A nanobody against a ThiS family protein

The target is a ThiS family protein from Planctomycetaceae, one of a group of small sulfur carriers with a ubiquitin-like fold. The site takes in its C-terminal strand and glycine-rich tail, the neighbouring strands and loops, and a short helix near the N terminus.

Target sequence: MPRVFIPPHVRRLVDGQKQIEVEGSTVEKLVSNLDAQYPGVREVLCLDGALKPGLAVAVDGSMSNRGLHQSVKQESEVHFLPAVGGG

Starting nanobody sequence: QVQLQESGGGVVGPGGSLRLACAFSGRIDDEAVFAWFRQTPGEERDFVAAIVSAFGTTSYGDFVEGRFTITRDNAKNTVNLQMNFLKPEDTADYYCAAGNYDDSYDYYDYWGQGTQVTVSS

In silico complex, binder last:
């Protein structure tokens, strides 16, 4: 299963866990499945069907502009990072 | 308050290497994210690399293609970017940034002044 690394501001929603194995073939599916187990996670990470402004995602150490649409492999590691903010 | 200062920029031929350093001072959250960005005139900043202090893990922009390595030296209070196999398109101002990983989550709050890297063709 893909391993999702939980940023600190989400951890109280997931019982303090720093990493969670979650099924999914895209970042969007990982977030949906994580939210199904831990209600509220989607609302913290996403806005209007995209990652929140100021949030980015890296899969296997690679960040791209695809955001939630990034493909995820069975053994992938997924990190959420701050993006370049507006100030 | 955190202060960041980049160094190590310069002029190098294609295929060359440079090592950028980012010295930081002040209170650093042990969950902080340190990152390098780059910018050419008239363009938005591009993400280069990040190191997530909470996990000790790293991430890179697509264009890096395994050529750069971000590391943190806790003894020296620096975050370093080793850049190998440099190309003319790597020419840019490089900025170090630091952000709170556990706060209102939309930024790098602290930025250095930048260091210029020029790869001559």
């Amino acid at each position: 299963m893909p391993r999702v690394f939980i940023p600190p501001h989400v951890r109280r929603l997931v019982d303090g866990q720093k990493q969670i194995e979650v099924e999914g073939s895209t970042v969007e599916k990982l977030v949906s499945n994580l939210d199904a187990q831990y209600p509220g996670v989607r609302e913290v990470l996403c806005l209007d069907g995209a990652l929140k402004p100021g949030l980015a995602v890296a899969v296997d150490g690679s960040m791209s502009n695809r955001g939630l649409h990034q493909s995820v492999k069975q053994e992938s590691e997924v990190h959420f990072l701050p993006a370049v903010g507006g100030g | 308050q955190v202060q960041l200062q980049e160094s190590g920029g310069g002029v190098v031929g294609p295929g060359g290497s440079l090592r950028l350093a980012c010295a930081f001072s002040g209170r650093i959250d042990d969950e902080a994210v340190f990152a390098w960005f780059r910018q050419t005139p008239g363009e938005e900043r591009d993400f280069v690399a990040a190191i997530v202090s909470a996990f000790g893990t790293t991430s890179y922009g697509d264009f890096v293609e395994g050529r750069f390595t971000i590391t943190r030296d806790n003894a020296k209070n620096t975050v370093n970017l080793q850049m190998n196999f440099l190309k003319p398109e790597d020419t840019a101002d490089y900025y170090c940034a630091a952000g709170n990983y556990d706060d209102s989550y939309d930024y790098y709050d602290y930025w250095g002044q930048g260091t210029q890297v020029t790869v001559s063709s």

Numbering runs sequentially along each chain, not by an antibody scheme. All structures are models of the complex, and all binding outcomes are predictions from them, not measurements.

At the start, the binder's CDR1 pairs Glu31 with target Arg11. In CDR2, Phe55 rests on target Phe5 and Lys18, and Thr57 hydrogen-bonds to target His79. CDR3 tyrosines cover the target's helix and the stretch around Pro82. This is our initial working design.

The first variant changes serine 59 to arginine, tyrosine 101 to serine, tyrosine 105 to aspartate and tyrosine 107 to methionine. Compared with the working design, it is predicted to bind much more loosely. No reliable pose emerges, so we have only the old contacts. Binder Tyr101 lay against target Pro7, Pro8 and Pro82, and Tyr105 against target His9 and Leu55. Small polar replacements would plausibly leave that surface uncovered, though no single mutation can be blamed.

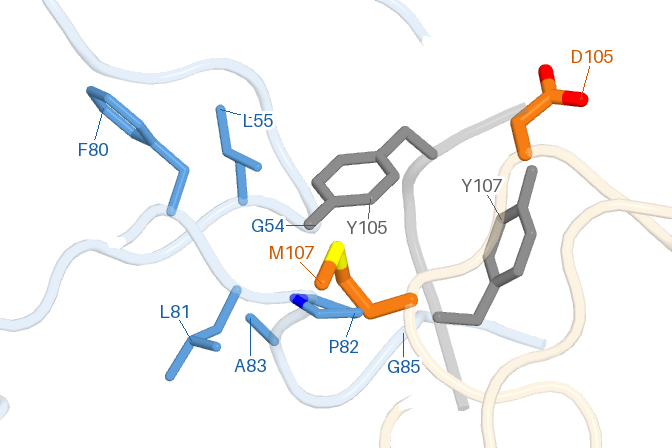
Binder tyrosine 107 to methionine and tyrosine 105 to aspartate, overlaid on the earlier pose near target Leu55 and Pro82, with old side chains gray, new ones orange and target residues blue. Throughout, dashed lines are the polar contacts of just the one model drawn; the text follows the consensus of the predictions, so the two can differ.

Next come phenylalanine 55 to tyrosine, tyrosine 101 to phenylalanine, tyrosine 105 to aspartate and tyrosine 108 to leucine. Their effect on predicted binding is to reduce it sharply, again without a dependable pose. Binder Tyr101 and Tyr108 had hydrogen-bonded to the target backbone at Phe80 and Pro82, and neither replacement has a hydroxyl. Aspartate 105 is common to both variants so far, but is never tested alone.

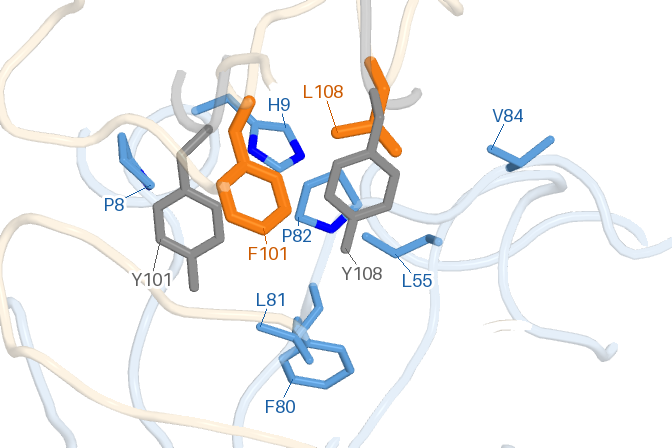
Binder tyrosine 101 to phenylalanine and tyrosine 108 to leucine, near target Pro8, Phe80 and Pro82.

Mutate serine 59 to valine, aspartate 102 to isoleucine, aspartate 106 to glutamate and tyrosine 108 to phenylalanine, and predicted binding is greatly enhanced. Where Ser59 touched only target Gly61, valine also reaches Ala58, Ser62, Met63 and Leu81, a largely nonpolar patch. Asp106 only grazed the target, but the longer glutamate forms a salt bridge with target Lys52 and lies against Gly54 and Leu55. Phe108 gives up the hydrogen bond to target Pro82 and makes a main-chain one with Ala83, while Ile102 has no consistent contact. Binder Val52 also picks up target Leu81, and binder Tyr107 bonds backbone to backbone with target Gly54. We cannot apportion the credit, and all four mutations enter the working design.

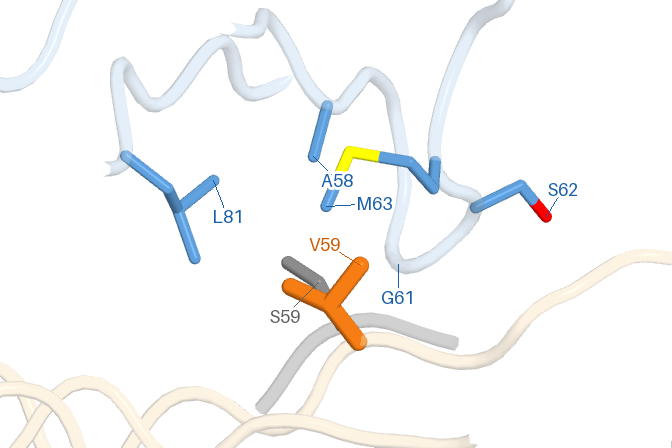
Binder serine 59 to valine, among target Ala58, Gly61, Ser62, Met63 and Leu81.

Glutamate 31 to tyrosine, set against this new working design, produces much looser modelled binding. The ring still touches target Pro8, but the salt bridge to Arg11 is gone, as are the recently gained Val52 contact and Tyr107 backbone bond. I infer that the charge matters here and that packing alone does not replace it.

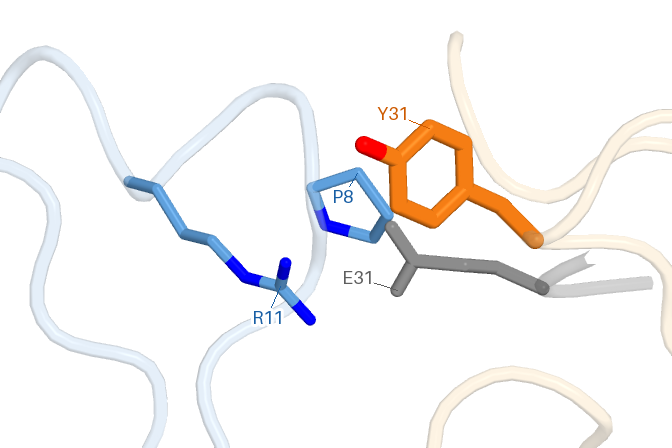
Binder glutamate 31 to tyrosine, beside target Pro8 and Arg11.

What tyrosine 101 to threonine with phenylalanine 108 to histidine does to expected binding is weaken it severely. The old rings sat on target Pro8 and on Pro82 and Ala83, respectively, and neither replacement keeps a stable contact. The pose shifts, and binder Glu106 loses its salt bridge. Proline packs well against aromatic faces, so a smaller or more polar residue may hold CDR3 less firmly.

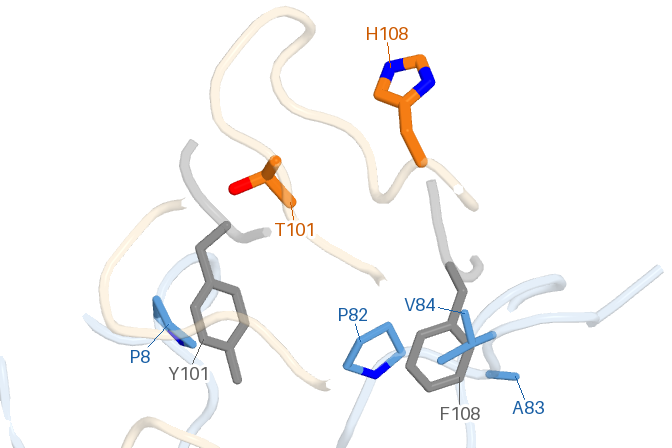
Binder tyrosine 101 to threonine and phenylalanine 108 to histidine, near target Pro8, Pro82 and Ala83.

With glutamate 106 to valine alone, predicted binding is greatly diminished, and the complex cannot be placed with confidence. Valine has neither the charge to pair with target Lys52 nor glutamate's reach toward Gly54 and Leu55. Since the shorter aspartate scarcely made contact, length and charge probably both count.

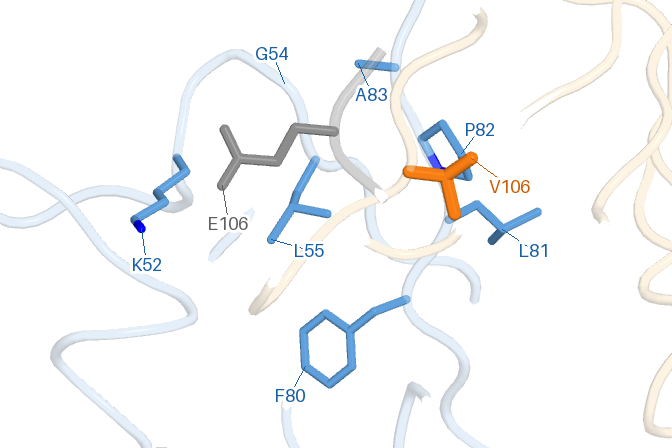
Binder glutamate 106 to valine, overlaid on the earlier pose near target Lys52, Gly54 and Leu55.

Valine 52 to isoleucine, valine 59 to serine, isoleucine 102 to aspartate and tyrosine 105 to glycine together give far looser computed binding than the working design. There is no trustworthy pose. Serine would give back the nonpolar packing around target Met63, and glycine removes the ring that now lies on target Pro8 and His9. Either could be costly, but the four effects are entangled.

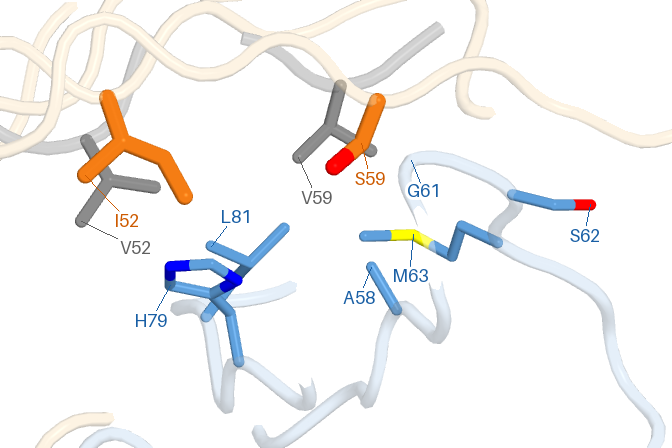
Binder valine 59 to serine and valine 52 to isoleucine, near target Met63, His79 and Leu81.

The effect of valine 52 to arginine is to cut predicted binding steeply. Arginine keeps the contact with target Leu81 and adds packing and a hydrogen bond with His79, but it brings its positive charge close to target Arg11. That repulsion seems to outweigh the extra contacts.

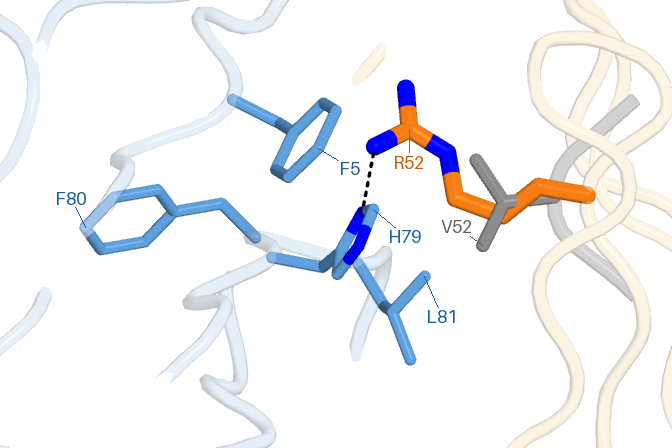
Binder valine 52 to arginine, beside target Phe5, His79 and Leu81.

Change valine 59 to proline, and modelled binding is heavily diminished, with no credible pose. Valine filled the patch around target Ala58, Met63 and Leu81. Proline is nonpolar too, but it constrains the backbone and lacks an amide hydrogen. It may distort the strand just where binder Tyr60 makes main-chain bonds to target Gly61 and Met63.

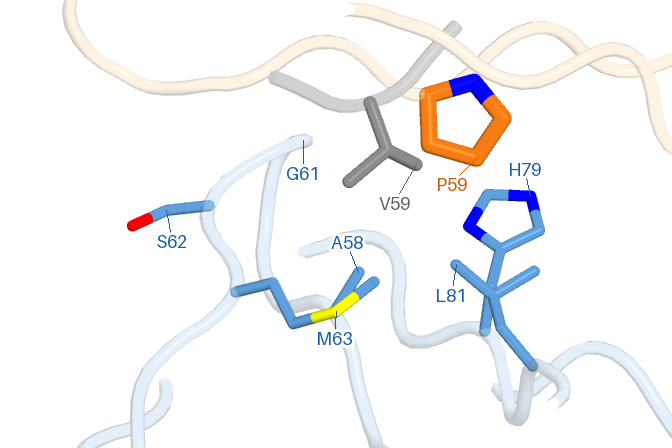
Binder valine 59 to proline, near target Ala58, Gly61, Met63 and Leu81.

Alanine 50 to asparagine, valine 52 to alanine, valine 59 to isoleucine and tyrosine 105 to leucine are predicted to loosen binding greatly, and the model settles on no clear pose. The first three positions all bordered target Leu81, Ala50 only marginally. Adding polarity and redistributing bulk there might spoil the fit, though losing the Tyr105 ring is another candidate.

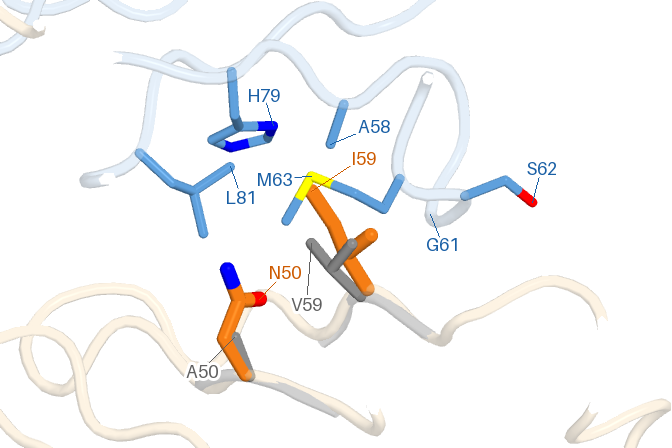
Binder valine 59 to isoleucine and alanine 50 to asparagine, overlaid on the earlier pose near target Met63 and Leu81.

What phenylalanine 55 to isoleucine with tyrosine 107 to glycine does to computed binding is reduce it drastically. Binder Phe55 covered target Phe5, Lys18 and His79, whereas isoleucine holds no lasting contact. Tyr107 lay along target Pro53, Gly54 and Gly85, and glycine merely brushes the surface. Neighbouring Glu106 loses its salt bridge as well, perhaps because glycine makes the loop more mobile.

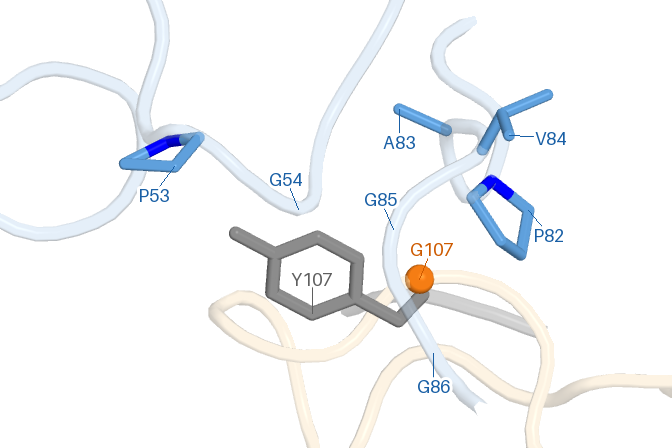
Binder tyrosine 107 to glycine, beside target Pro53, Gly54 and Gly85.

Combine phenylalanine 55 to tyrosine, valine 59 to arginine, tyrosine 105 to threonine and tyrosine 107 to isoleucine, and expected binding falls far below the working design. Without a reliable pose I can only suggest causes: a long charged side chain lands on the patch around target Met63, and CDR3 loses rings that covered target His9 and Pro53.

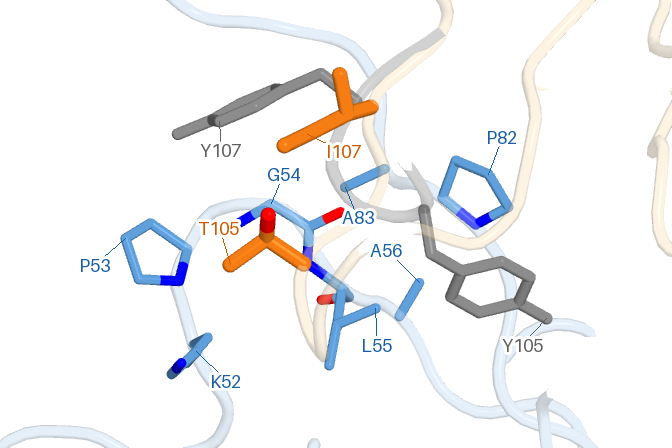
Binder tyrosine 107 to isoleucine and tyrosine 105 to threonine, overlaid on the earlier pose near target Pro53, Gly54 and Pro82.

Phenylalanine 55 to tryptophan produces looser predicted binding, a clear loss though smaller than the preceding ones. The indole stays on target Phe5 and His79 but no longer touches Lys18. Binder Asp62 gains a hydrogen bond to target Ser62, while binder Val52 loses target Leu81. The larger ring probably nudges CDR2 out of its fit.

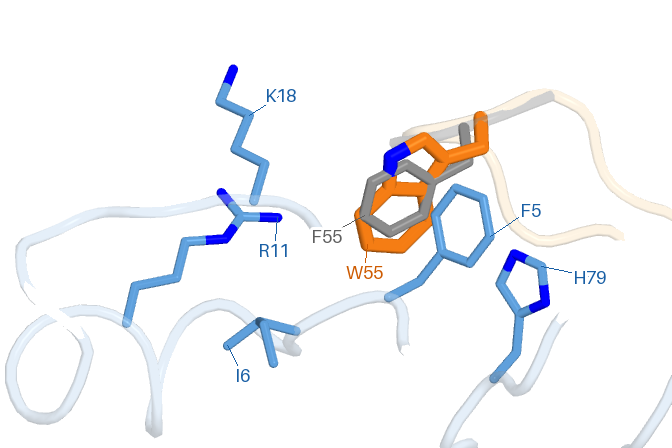
Binder phenylalanine 55 to tryptophan, beside target Phe5, Lys18 and His79.

The effect of alanine 50 to serine, phenylalanine 55 to leucine, tyrosine 105 to leucine and glutamate 106 to valine is to lower modelled binding sharply, leaving the pose undetermined. Valine 106, which cannot pair with target Lys52, was already very costly alone, so we learn little about the other three.

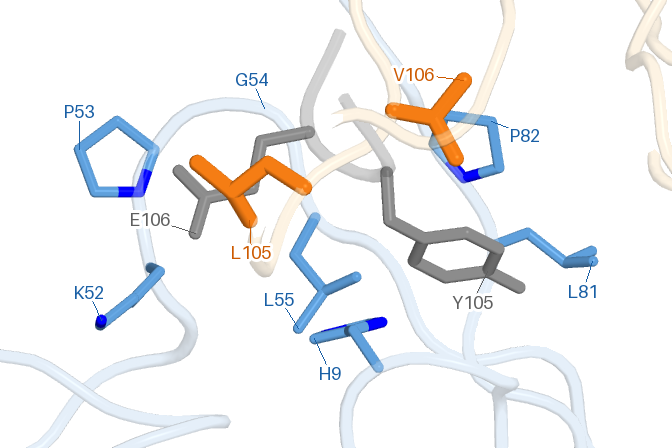
Binder tyrosine 105 to leucine and glutamate 106 to valine, near target His9, Lys52 and Leu55.

Take valine 52 to isoleucine by itself, and predicted binding is enhanced. The side chain trades target Leu81 for His79, which arginine also reached, but brings no charge toward Arg11. Binder Val59 loses target Gly61 and binder Glu106 loses target Leu55, so the contacts do not fully explain the gain. Isoleucine joins the working design, and the earlier loss in a variant containing it probably came from the accompanying mutations.

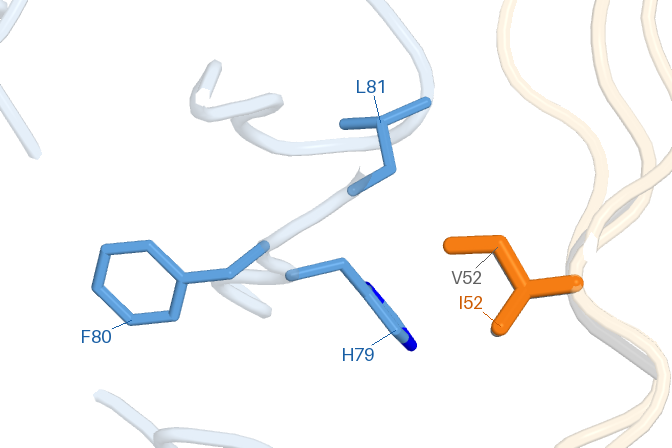
Binder valine 52 to isoleucine, beside target His79, Phe80 and Leu81.

Glycine 99 to aspartate with phenylalanine 108 to tyrosine, compared with the Ile52 working design, produces tighter predicted binding. Gly99 had no persistent contact, and aspartate now rests against target Pro82. Tyr108 keeps the packing on target Pro82 and Ala83, adds Val84, and restores the hydrogen bond to the Pro82 backbone. Either mutation could be responsible, and both are kept.

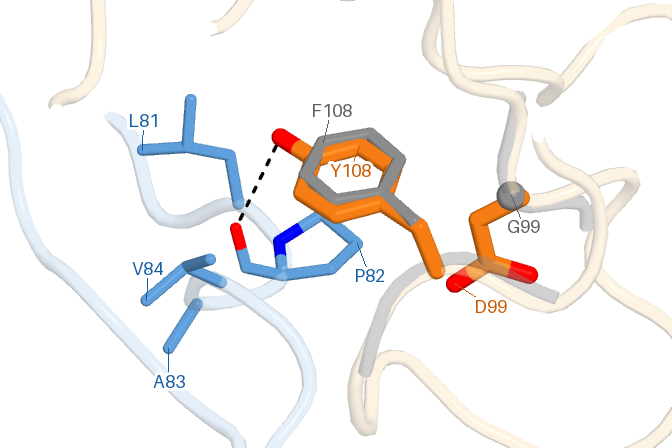
Binder phenylalanine 108 to tyrosine and glycine 99 to aspartate, near target Pro82, Ala83 and Val84.

That variant is the best of the run, with a confidently modelled interface and far stronger predicted binding than the start. It carries Ile52, Val59, Asp99, Ile102 and Glu106, with position 108 back at its original tyrosine.

Final nanobody sequence: QVQLQESGGGVVGPGGSLRLACAFSGRIDDEAVFAWFRQTPGEERDFVAAIISAFGTTVYGDFVEGRFTITRDNAKNTVNLQMNFLKPEDTADYYCAADNYIDSYEYYDYWGQGTQVTVSS

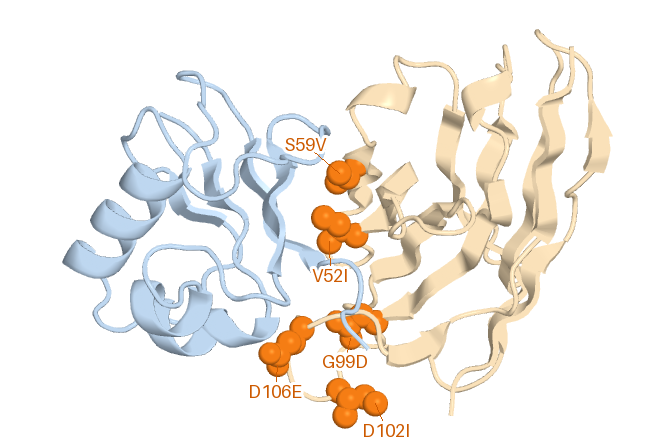
The final complex, with the target pale blue, the binder pale orange and side chains that differ from the start as orange spheres.

The predictions favor a binder that covers the target's His79 to Val84 stretch and adjoining prolines with aromatic and nonpolar side chains. In CDR2 that means isoleucine at 52 against target His79, phenylalanine at 55 on target Phe5 and His79, and valine at 59 against target Ala58 and Met63. In CDR3 they favor tyrosines at 101 and 105 by target Pro8 and His9, at 107 along target Pro53 and Gly54, and at 108 on target Pro82, although these were only ever changed in combination. Binder Phe37, Phe47, Thr57 and Tyr60 also contribute contacts but were never varied.

Glutamate is favored at 31, opposite target Arg11, and at 106. The latter's salt bridge to target Lys52 is not among the final model's steady contacts, so its role is less certain. What the predictions argue against is replacing either acid with an uncharged residue, putting positive charge at 52, enlarging 55 to tryptophan, placing proline at 59, or trading the CDR3 rings for small or polar side chains.